# An antibody Fv against a Deinococcus GAF domain-containing protein

The binder covers a surface made largely of loops, where acidic side chains lie among exposed prolines, valines and phenylalanines. This surface belongs to a GAF domain-containing protein from Deinococcus sp. 14RED07, and the sequence shown may be just one of its domains. All structures and binding effects here are model predictions, and experiments might show something different.

Target: MSADFMPPIDPSADQRRLEVLASYRILDTPAEAAFNRLAHLSADVFDVPLAAVTFMTQDEQWFKACVGAELQVNARSGSFCQALFEVGAPDVLVVPDTLADDRFKDFAVVSGFPFLRFYAGAPLVSPEGVRIGTLCLYDVV

Starting Fv: VH: EVKLQESGPSLVKPSQTLSLTCSVTGDSYTNNLLSWIRQFPGNRLEYMGFVLRKDRAIYNPSLKSRISITRDTSKNQYYLDLNSVTTEDTAVYYCANLYLGYWGQGTTVTVSS VL: DIELTQSPATLSVTPGNSVSISCRASQSFSNPDGKQSLFWYQQKSHESPRLLIKYASELYSGIPSRFSGSGSGTDFTLSINSVETEDLAVYFCQQSQVRPITFGGGTKLEIK

Folding the sequences together gives this model.
């Protein structure tokens, strides 16, 4: 059972989530000052070098705002925040040491540049009660 | 459009500290995954390290005891200090954002007595 | 450390022909996210490196489609279809799969 560190996604709930996300027409929109301010404030408050506001599509983590780096998309399968969209997902995901977490230790961004060591994420919940994105915090120590 | 420009001395004597500055223009101050890379005679490239916000710096272990990479966000500048240089530190020094693919022009540093 | 070995060291090609440049890694790239953290750069004489290919196969924005990348594991290839005279340069692979970041030794492309 060593491969069960990523709980499965509920397909019907995920389809509903994607429909709700689509209804907001947020994907592929230009940068907006409000999201940039939220990411910047989060990085400063939590004293981390990297923060982002992202939305999770079927296959991609799409970055609405990013502080400390310029990112537009990441594969869903290669994202820490995918775990927040799975069955039994916590209200907040904290990975204090990515090298000690079997789910993430071999991710390209952990083993190589930028050598991420810490992740914390909280879901962005729509008025419909659906997790459509995440507020992400990253650190290299 | 982001522009990176290295500056500093072109000649440094052995045992001294090499100090270089990278100035960034044409970018938001919020995005700054900046690395230092050097290119030796004969084209070999060596990654030196990078710095992020909040003074987060990670160095190539081969340079760890000699290298310091820092930043000044108010000036939008990044600094490389390499201590105790030898003739083997003669290279072209680049600053780069490897994530976005932006590189400076490079600055040639010769270490010679 | 992952060593990157490029071959050949020098290529000579007539414009319009296609070439391939090999980059072999001393360790296999293995990621749960499917991304191979292998990058390709072009460096023309008296210029800094220019990013061509991200993650082994993703064409960087603004790069002509005659450039492509492929490969996985230990063997990676940069391909240039219908080489143009402006492609005269040294080409480098670069990995950020395993710390520390390393570069290949370069492949010089000469135009006949």
């Amino acid at each position: 059972m060593s491969a069960d560190f990523m709980p499965p996604i509920d397909p019907s709930a995920d389809q509903r989530r994607l429909e709700v996300l689509a209804s907001y027409r947020i994907l592929d929109t230009p940068a907006e000052a409000a999201f940039n301010r939220l990411a910047h404030l989060s990085a400063d408050v939590f004293d981390v070098p990297l923060a982002a506001v992202t939305f999770m599509t079927q296959d991609e983590q799409w970055f609405k705002a990013c502080v400390g780096a310029e990112l537009q998309v990441n594969a869903r399968s290669g994202s820490f925040c995918q775990a927040l969209f799975e069955v039994g997902a916590p209200d907040v995901l904290v990975v204090p040491d990515t090298l000690a977490d079997d789910r993430f230790k071999d991710f390209a961004v952990v083993s190589g540049f930028p050598f991420l060591r810490f992740y914390a994420g909280a879901p962005l919940v729509s008025p419909e009660g659906v997790r459509i994105g995440t507020l992400c915090l990253y650190d290299v120590v | 459009e982001v522009k990176l420009q290295e500056s500093g001395p072109s000649l440094v004597k052995p045992s001294q500290t090499l100090s270089l500055t990278c100035s960034v223009t044409g970018d938001s101050y919020t995005n700054n995954l900046l690395s230092w890379i050097r290119q030796f005679p004969g084209n070999r490239l060596e990654y030196m390290g990078f710095v992020l916000r909040k003074d987060r710096a990670i160095y190539n272990p081969s340079l760890k005891s000699r290298i310091s990479i820092t930043r000044d966000t108010s000036k939008n500048q990044y600094y490389l200090d390499l201590n105790s240089v030898t003739t083997e530190d003669t290279a072209v020094y680049y600053c780069a954002n490897l994530y976005l693919g932006y590189w400076g022009q490079g600055t040639t540093v010769t270490v010679s007595s | 450390d992952i060593e990157l070995t490029q071959s050949p060291a020098t290529l000579s090609v007539t414009p319009g022909n296609s070439v391939s440049i090999s980059c072999r890694a001393s360790q296999s790239f293995s990621n749960p996210d499917g991304k191979q953290s292998l990058f390709w750069y072009q460096q023309k004489s008296h210029e800094s490196p220019r990013l061509l290919i991200k993650y082994a196969s993703e064409l960087y924005s603004g790069i002509p489609s005659r450039f492509s990348g492929s490969g996985s594991g230990t063997d990676f290839t940069l391909s240039i279809n219908s080489v143009e005279t402006e492609d005269l340069a040294v080409y480098f692979c670069q990995q950020s799969q395993v710390r520390p970041i390393t570069f290949g030794g370069g492949t010089k492309l000469e135009i006949k």

Numbering is sequential along each chain and follows no antibody scheme. Binder residues are labelled heavy or light, and all others belong to the target. Each variant is compared with its parent, the best design up to that point.

## The heavy chain and the acidic edge

Heavy L33I + R56D + L100N is likely a setback for binding. In the parent, heavy Arg56 in CDR-H2 forms a salt bridge with Asp139, hydrogen-bonds to the Asp47 backbone and lies against Pro49, Val140 and Val141. Heavy Leu33 meets Ala69 and Phe113, and heavy Leu100 meets Glu70. The variant cannot be placed reliably. Putting a negative charge near Asp139 is a plausible cause, though it is not tested alone.

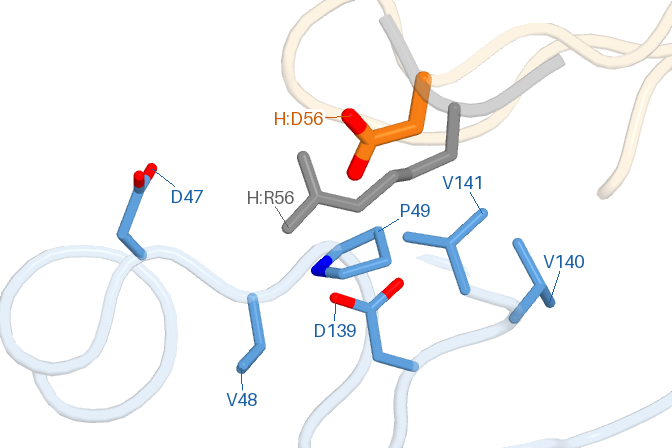
Heavy R56D near target Asp47, Pro49 and Asp139, with the old side chain gray, the new one orange and target residues blue. The close-ups each come from a single predicted structure, whose polar contacts are dashed; the description keeps to bonds found in a majority of the models.

Heavy F50H with light S30E + I101R, when placed in the parent, leaves predicted binding about where it was. The binder adopts a different pose, in which heavy His50 lacks the contacts that phenylalanine made with Phe113 and Pro114. Light Arg101 keeps Phe113 but loses Phe115, and light position 30 stays off the target. The changed pose makes individual effects hard to read.

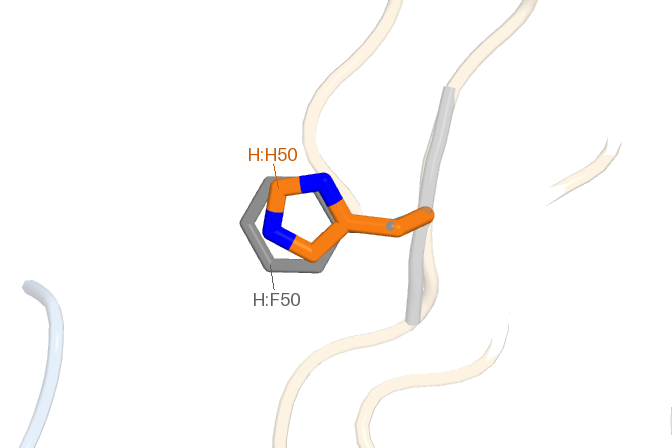
Heavy F50H, with the old binder laid onto the new pose and no target residue close enough to draw.

With heavy R53T + R56F and light S96A, predicted binding suffers severely. Heavy Arg53 had paired with Asp44 and rested against Pro49, Val67 and Gly68, while light Ser96 had a backbone hydrogen bond to Phe113. No dependable pose emerges. Neither threonine nor phenylalanine can form a salt bridge, so losing both arginines from this acidic edge is the likeliest explanation.

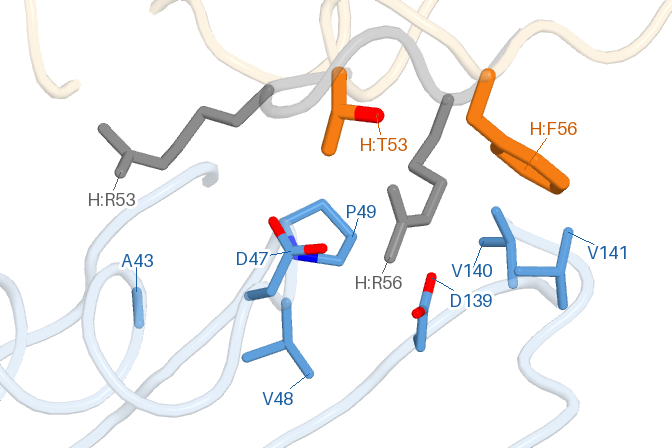
Heavy R56F and R53T laid onto the parent's pose, near target Ala43, Asp47, Pro49 and Asp139.

Once heavy T30H + L52Y is introduced, the modelled interaction weakens. The parent's heavy Leu52 fits against Pro49, Leu50 and Val140, whereas heavy Thr30 only grazes Gly68 and Ala69. The variant's placement is uncertain. Tyrosine may be too bulky or polar for the leucine's site, but the histidine could also contribute.

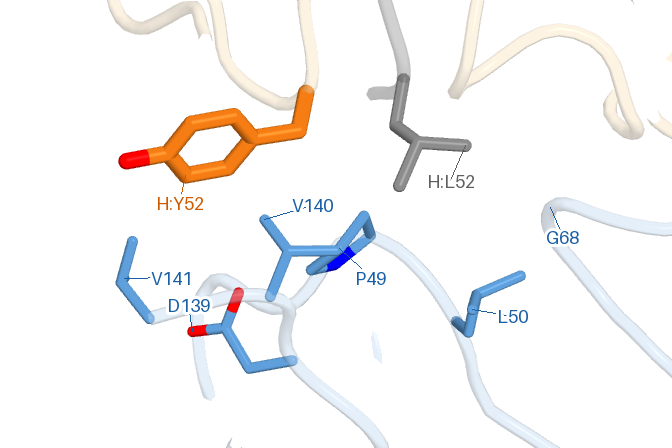
Heavy L52Y beside target Pro49, Leu50 and Val140.

## The aromatic patch and its borders

Heavy T30D + L33F with light R99N is likely an improvement in binding. Heavy Phe33 keeps Ala69 and Phe113 and also reaches Pro114, while heavy Asp30 lightly brushes His40, Val67 and Gly68. Light Asn99 retains the contact with Phe115 and removes a positive charge that sat near Arg117. Elsewhere, heavy Lys54 gains Val48, heavy Asn31 loses Ala69 and light Ile101 loses Phe115. Added packing and reduced repulsion are both possible reasons, and this variant becomes the parent.

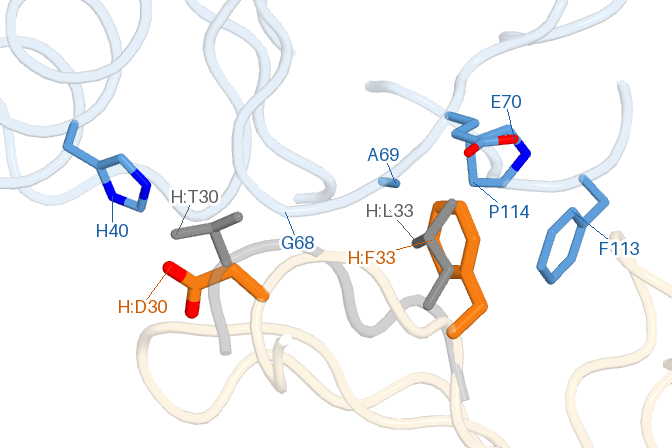
Heavy L33F and T30D with target His40, Ala69, Phe113 and Pro114.

Adding heavy F50H + Y99D and light Y55R leaves computed binding essentially unchanged. Heavy His50 holds Phe113 and Phe115 but gives up Pro114. Heavy Tyr99 in CDR-H3 had spanned Glu70, Leu71, Gln72 and Phe113, yet its aspartate replacement merely skims Phe113. Light Arg55 loses a faint contact with Gln72. The tyrosine's broad footprint seems to matter less than its size suggests.

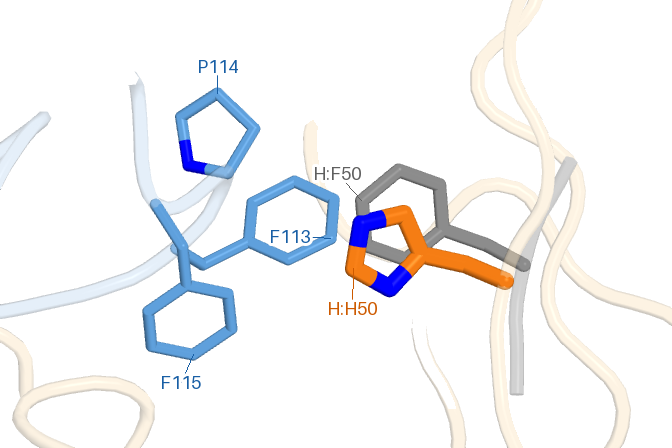
Heavy F50H against target Phe113, Pro114 and Phe115.

As for light P32D, predicted binding is about the same. In CDR-L1, the proline touched Asp106 and Phe107, and the aspartate keeps only Phe107. The proline ring appears dispensable, although a carboxylate is an unpromising neighbour for Asp106.

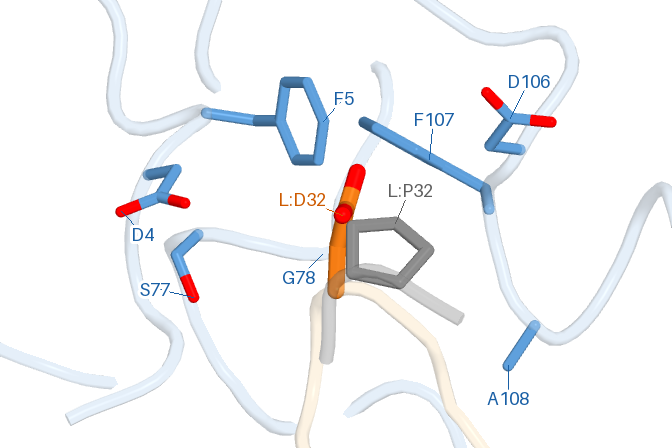
Light P32D near target Asp106, Phe107 and Ala108.

Once heavy F33A + R56K and light D33Q + I101T are introduced, the modelled interaction persists at much the same strength. Heavy Lys56 preserves the Asp139 salt bridge and the nonpolar contacts, but not the hydrogen bond to Asp47. Heavy Ala33 makes only glancing contacts, and light Thr101 no longer reaches Phe113. Light Gln33 settles against Gly78 and Phe107, which may offset these losses. A long, positive side chain seems to supply most of what heavy position 56 needs.

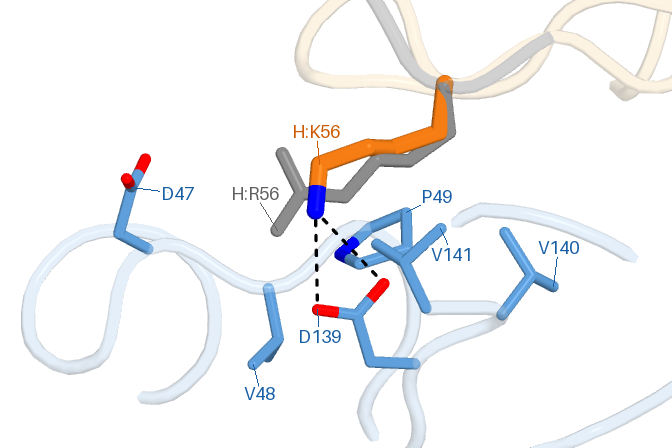
Heavy R56K with target Asp47, Pro49, Asp139 and Val140.

Heavy F50N + I58P with light D33Y is likely a major setback for binding. In the parent, heavy Phe50 covers Phe113, Pro114 and Phe115, heavy Ile58 bridges Phe115 and Val140, and light Asp33 sits loosely by Gly78 and Ala108. The variant has no reliable binding geometry. Asparagine lacks the ring that histidine preserved, proline may distort CDR-H2, and tyrosine may crowd the light-chain loop. These possibilities cannot be separated.

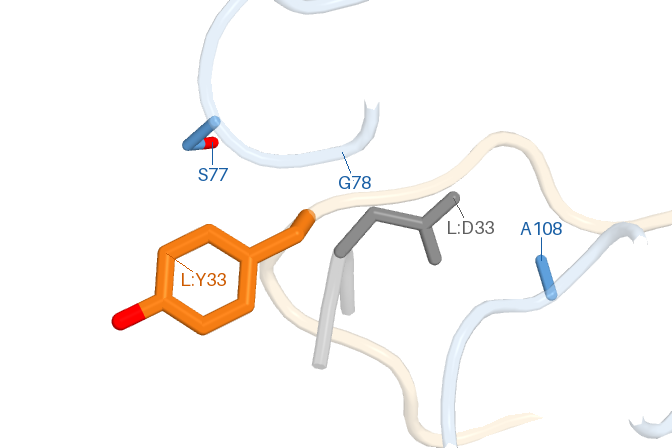
Light D33Y near target Ser77, Gly78 and Ala108.

## CDR-H2 and the third loops

Heavy R56N + L100V with light S96T, when placed in the parent, shifts predicted binding unfavorably. Heavy Asn56 makes no lasting contact, while heavy Val100 and light Thr96 behave much like the residues they replace. The pose shifts, and heavy Arg53 trades its salt bridge with Asp44 for one with Asp47. The contacts point mainly to position 56, where asparagine has neither the reach nor the charge of arginine or lysine.

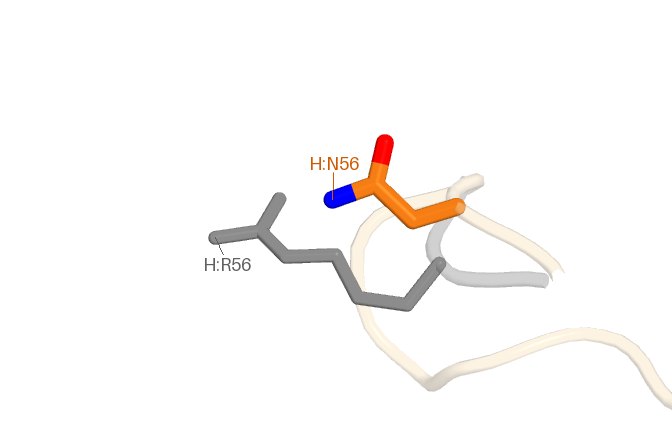
Heavy R56N, with the old binder laid onto the new pose and no target residue near enough to show.

With heavy F33G + I58L + Y99S, computed binding is largely unaffected. Heavy Gly33 only brushes Gly68, heavy Ser99 only brushes Phe113, and heavy Leu58 keeps Phe115 while losing Val140. Removing both rings costs little in this combination, which suggests that neither is an anchor.

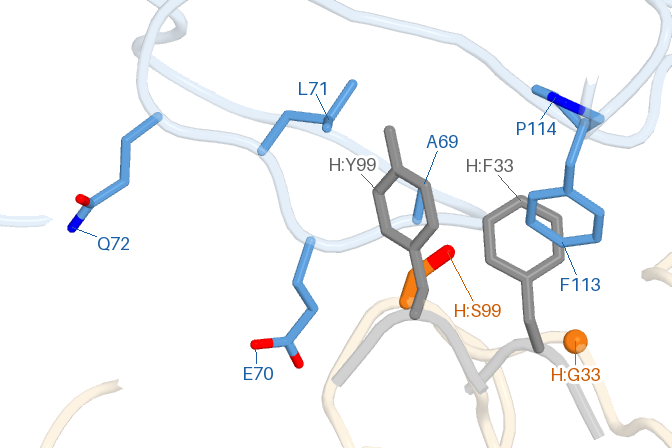
Heavy Y99S and F33G beside target Ala69, Glu70, Leu71 and Phe113.

## The first loops of both chains

Once light P32S is introduced, the predicted interaction strengthens, and the variant becomes the parent. Serine touches Asp106 and Phe107 more lightly than proline did, so the contacts do not explain the gain. Replacing proline frees a backbone NH and may let the loop relax. Aspartate would do that too, but its charge near Asp106 may have cancelled the benefit.

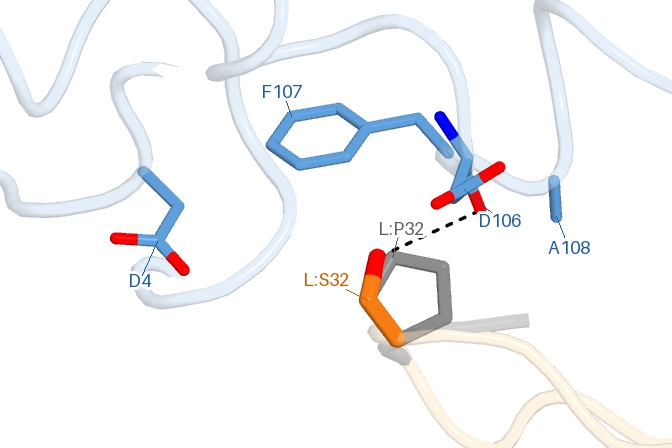
Light P32S near target Asp106, Phe107 and Ala108.

Heavy N32D with light V98A is likely a gain in binding and is carried forward. Heavy Asp32 sits more loosely against Gly68 than asparagine did, and light Ala98, like valine, just skims Ser111, Gly112 and Phe115. Light Ser32 now rests against Asp106 and heavy Leu100 against Glu70, while heavy Tyr99 lets go of Gln72 and Phe113. Any benefit seems indirect and cannot be assigned to either substitution.

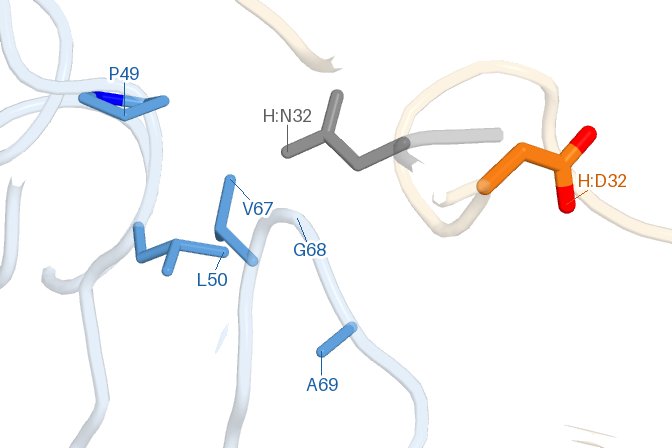
Heavy N32D with target Pro49, Val67, Gly68 and Ala69.

Light N31Q, placed in this parent, moves computed binding in an unfavorable direction. Light Asn31 hydrogen-bonds to Ser111 and the Asp106 backbone while lying against Ala108. Glutamine keeps Ser111 and Ala108 but loses the bond to Asp106. Its extra methylene probably carries the amide out of position, and a regained contact between heavy Tyr99 and Phe113 does not compensate.

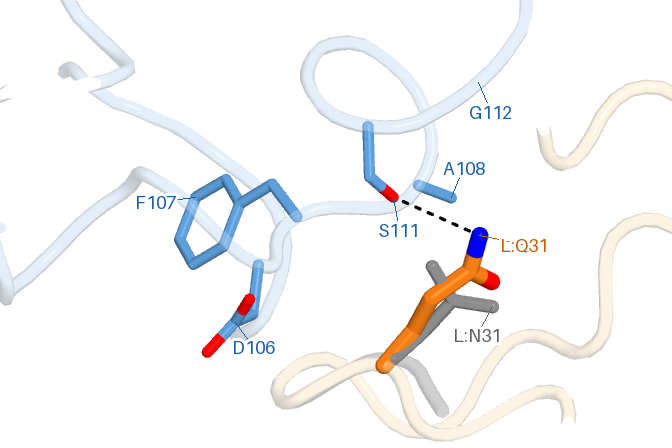
Light N31Q among target Asp106, Ala108 and Ser111.

With heavy D30S + F33P + L98G + Y99T, predicted binding improves, and the substitutions are kept. Heavy Pro33 retains Ala69 and Phe113 but loses Leu50 and Pro114, and heavy Ser30 leaves the target. Heavy Gly98 now grazes Phe113, while heavy Thr99 exchanges tyrosine's contact with Leu71 for a faint one with Glu70. Contacts are mostly lost, so they do not account for the gain. Smaller residues might let the loops seat more comfortably.

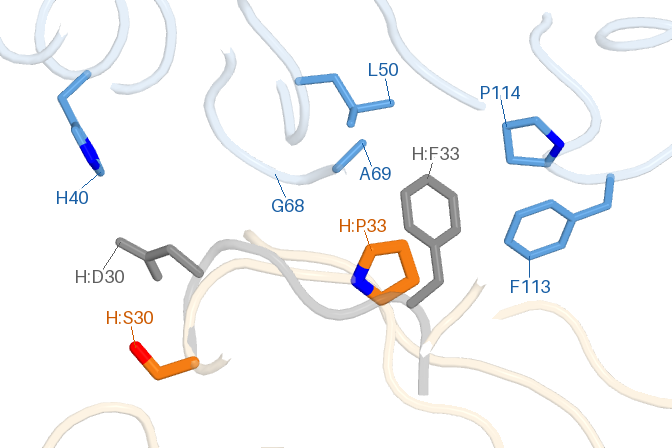
Heavy F33P and D30S near target His40, Gly68, Ala69 and Phe113.

## What the target favors

This last variant is the best design overall, with a confidently modelled interface and much better predicted binding than the start. It carries heavy T30S + N32D + L33P + L98G + Y99T and light P32S + V98A + R99N.

Final Fv: VH: EVKLQESGPSLVKPSQTLSLTCSVTGDSYSNDPLSWIRQFPGNRLEYMGFVLRKDRAIYNPSLKSRISITRDTSKNQYYLDLNSVTTEDTAVYYCANGTLGYWGQGTTVTVSS VL: DIELTQSPATLSVTPGNSVSISCRASQSFSNSDGKQSLFWYQQKSHESPRLLIKYASELYSGIPSRFSGSGSGTDFTLSINSVETEDLAVYFCQQSQANPITFGGGTKLEIK

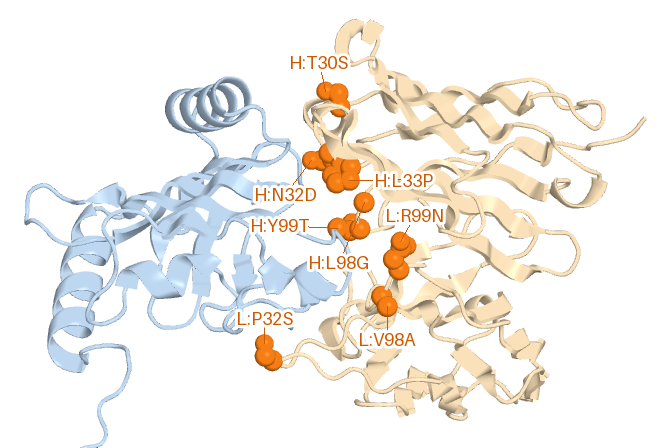
The final complex, with the target pale blue, the binder pale orange and side chains that differ from the start as orange spheres.

The predictions favor long, positive side chains along the acidic edge: heavy Arg53 and Lys54 facing Asp44, and arginine or lysine at heavy 56 facing Asp139. Beside them, heavy Leu52 and Ile58 give aliphatic cover to Pro49, Val140 and Phe115, and a ring at heavy 50 suits the Phe113 to Phe115 patch.

On the light chain, they favor precise polar contacts. Light Asn31 bonds to Asp106 and Ser111, and in the final model light Ser32, Ser96 and Gln97 make backbone hydrogen bonds with Asp106, Phe113 and Gly112, respectively. Large aromatic residues appear unnecessary at heavy 33 and 99.

The clearest thing to avoid is lengthening light Asn31 to glutamine. Variants that remove the positive charge at heavy 56 also consistently lose predicted binding, though always alongside other substitutions. Tyrosine at heavy 52 or light 33, asparagine at heavy 50 and proline at heavy 58 are suspect on weaker evidence, since each appears only in a single unfavorable combination.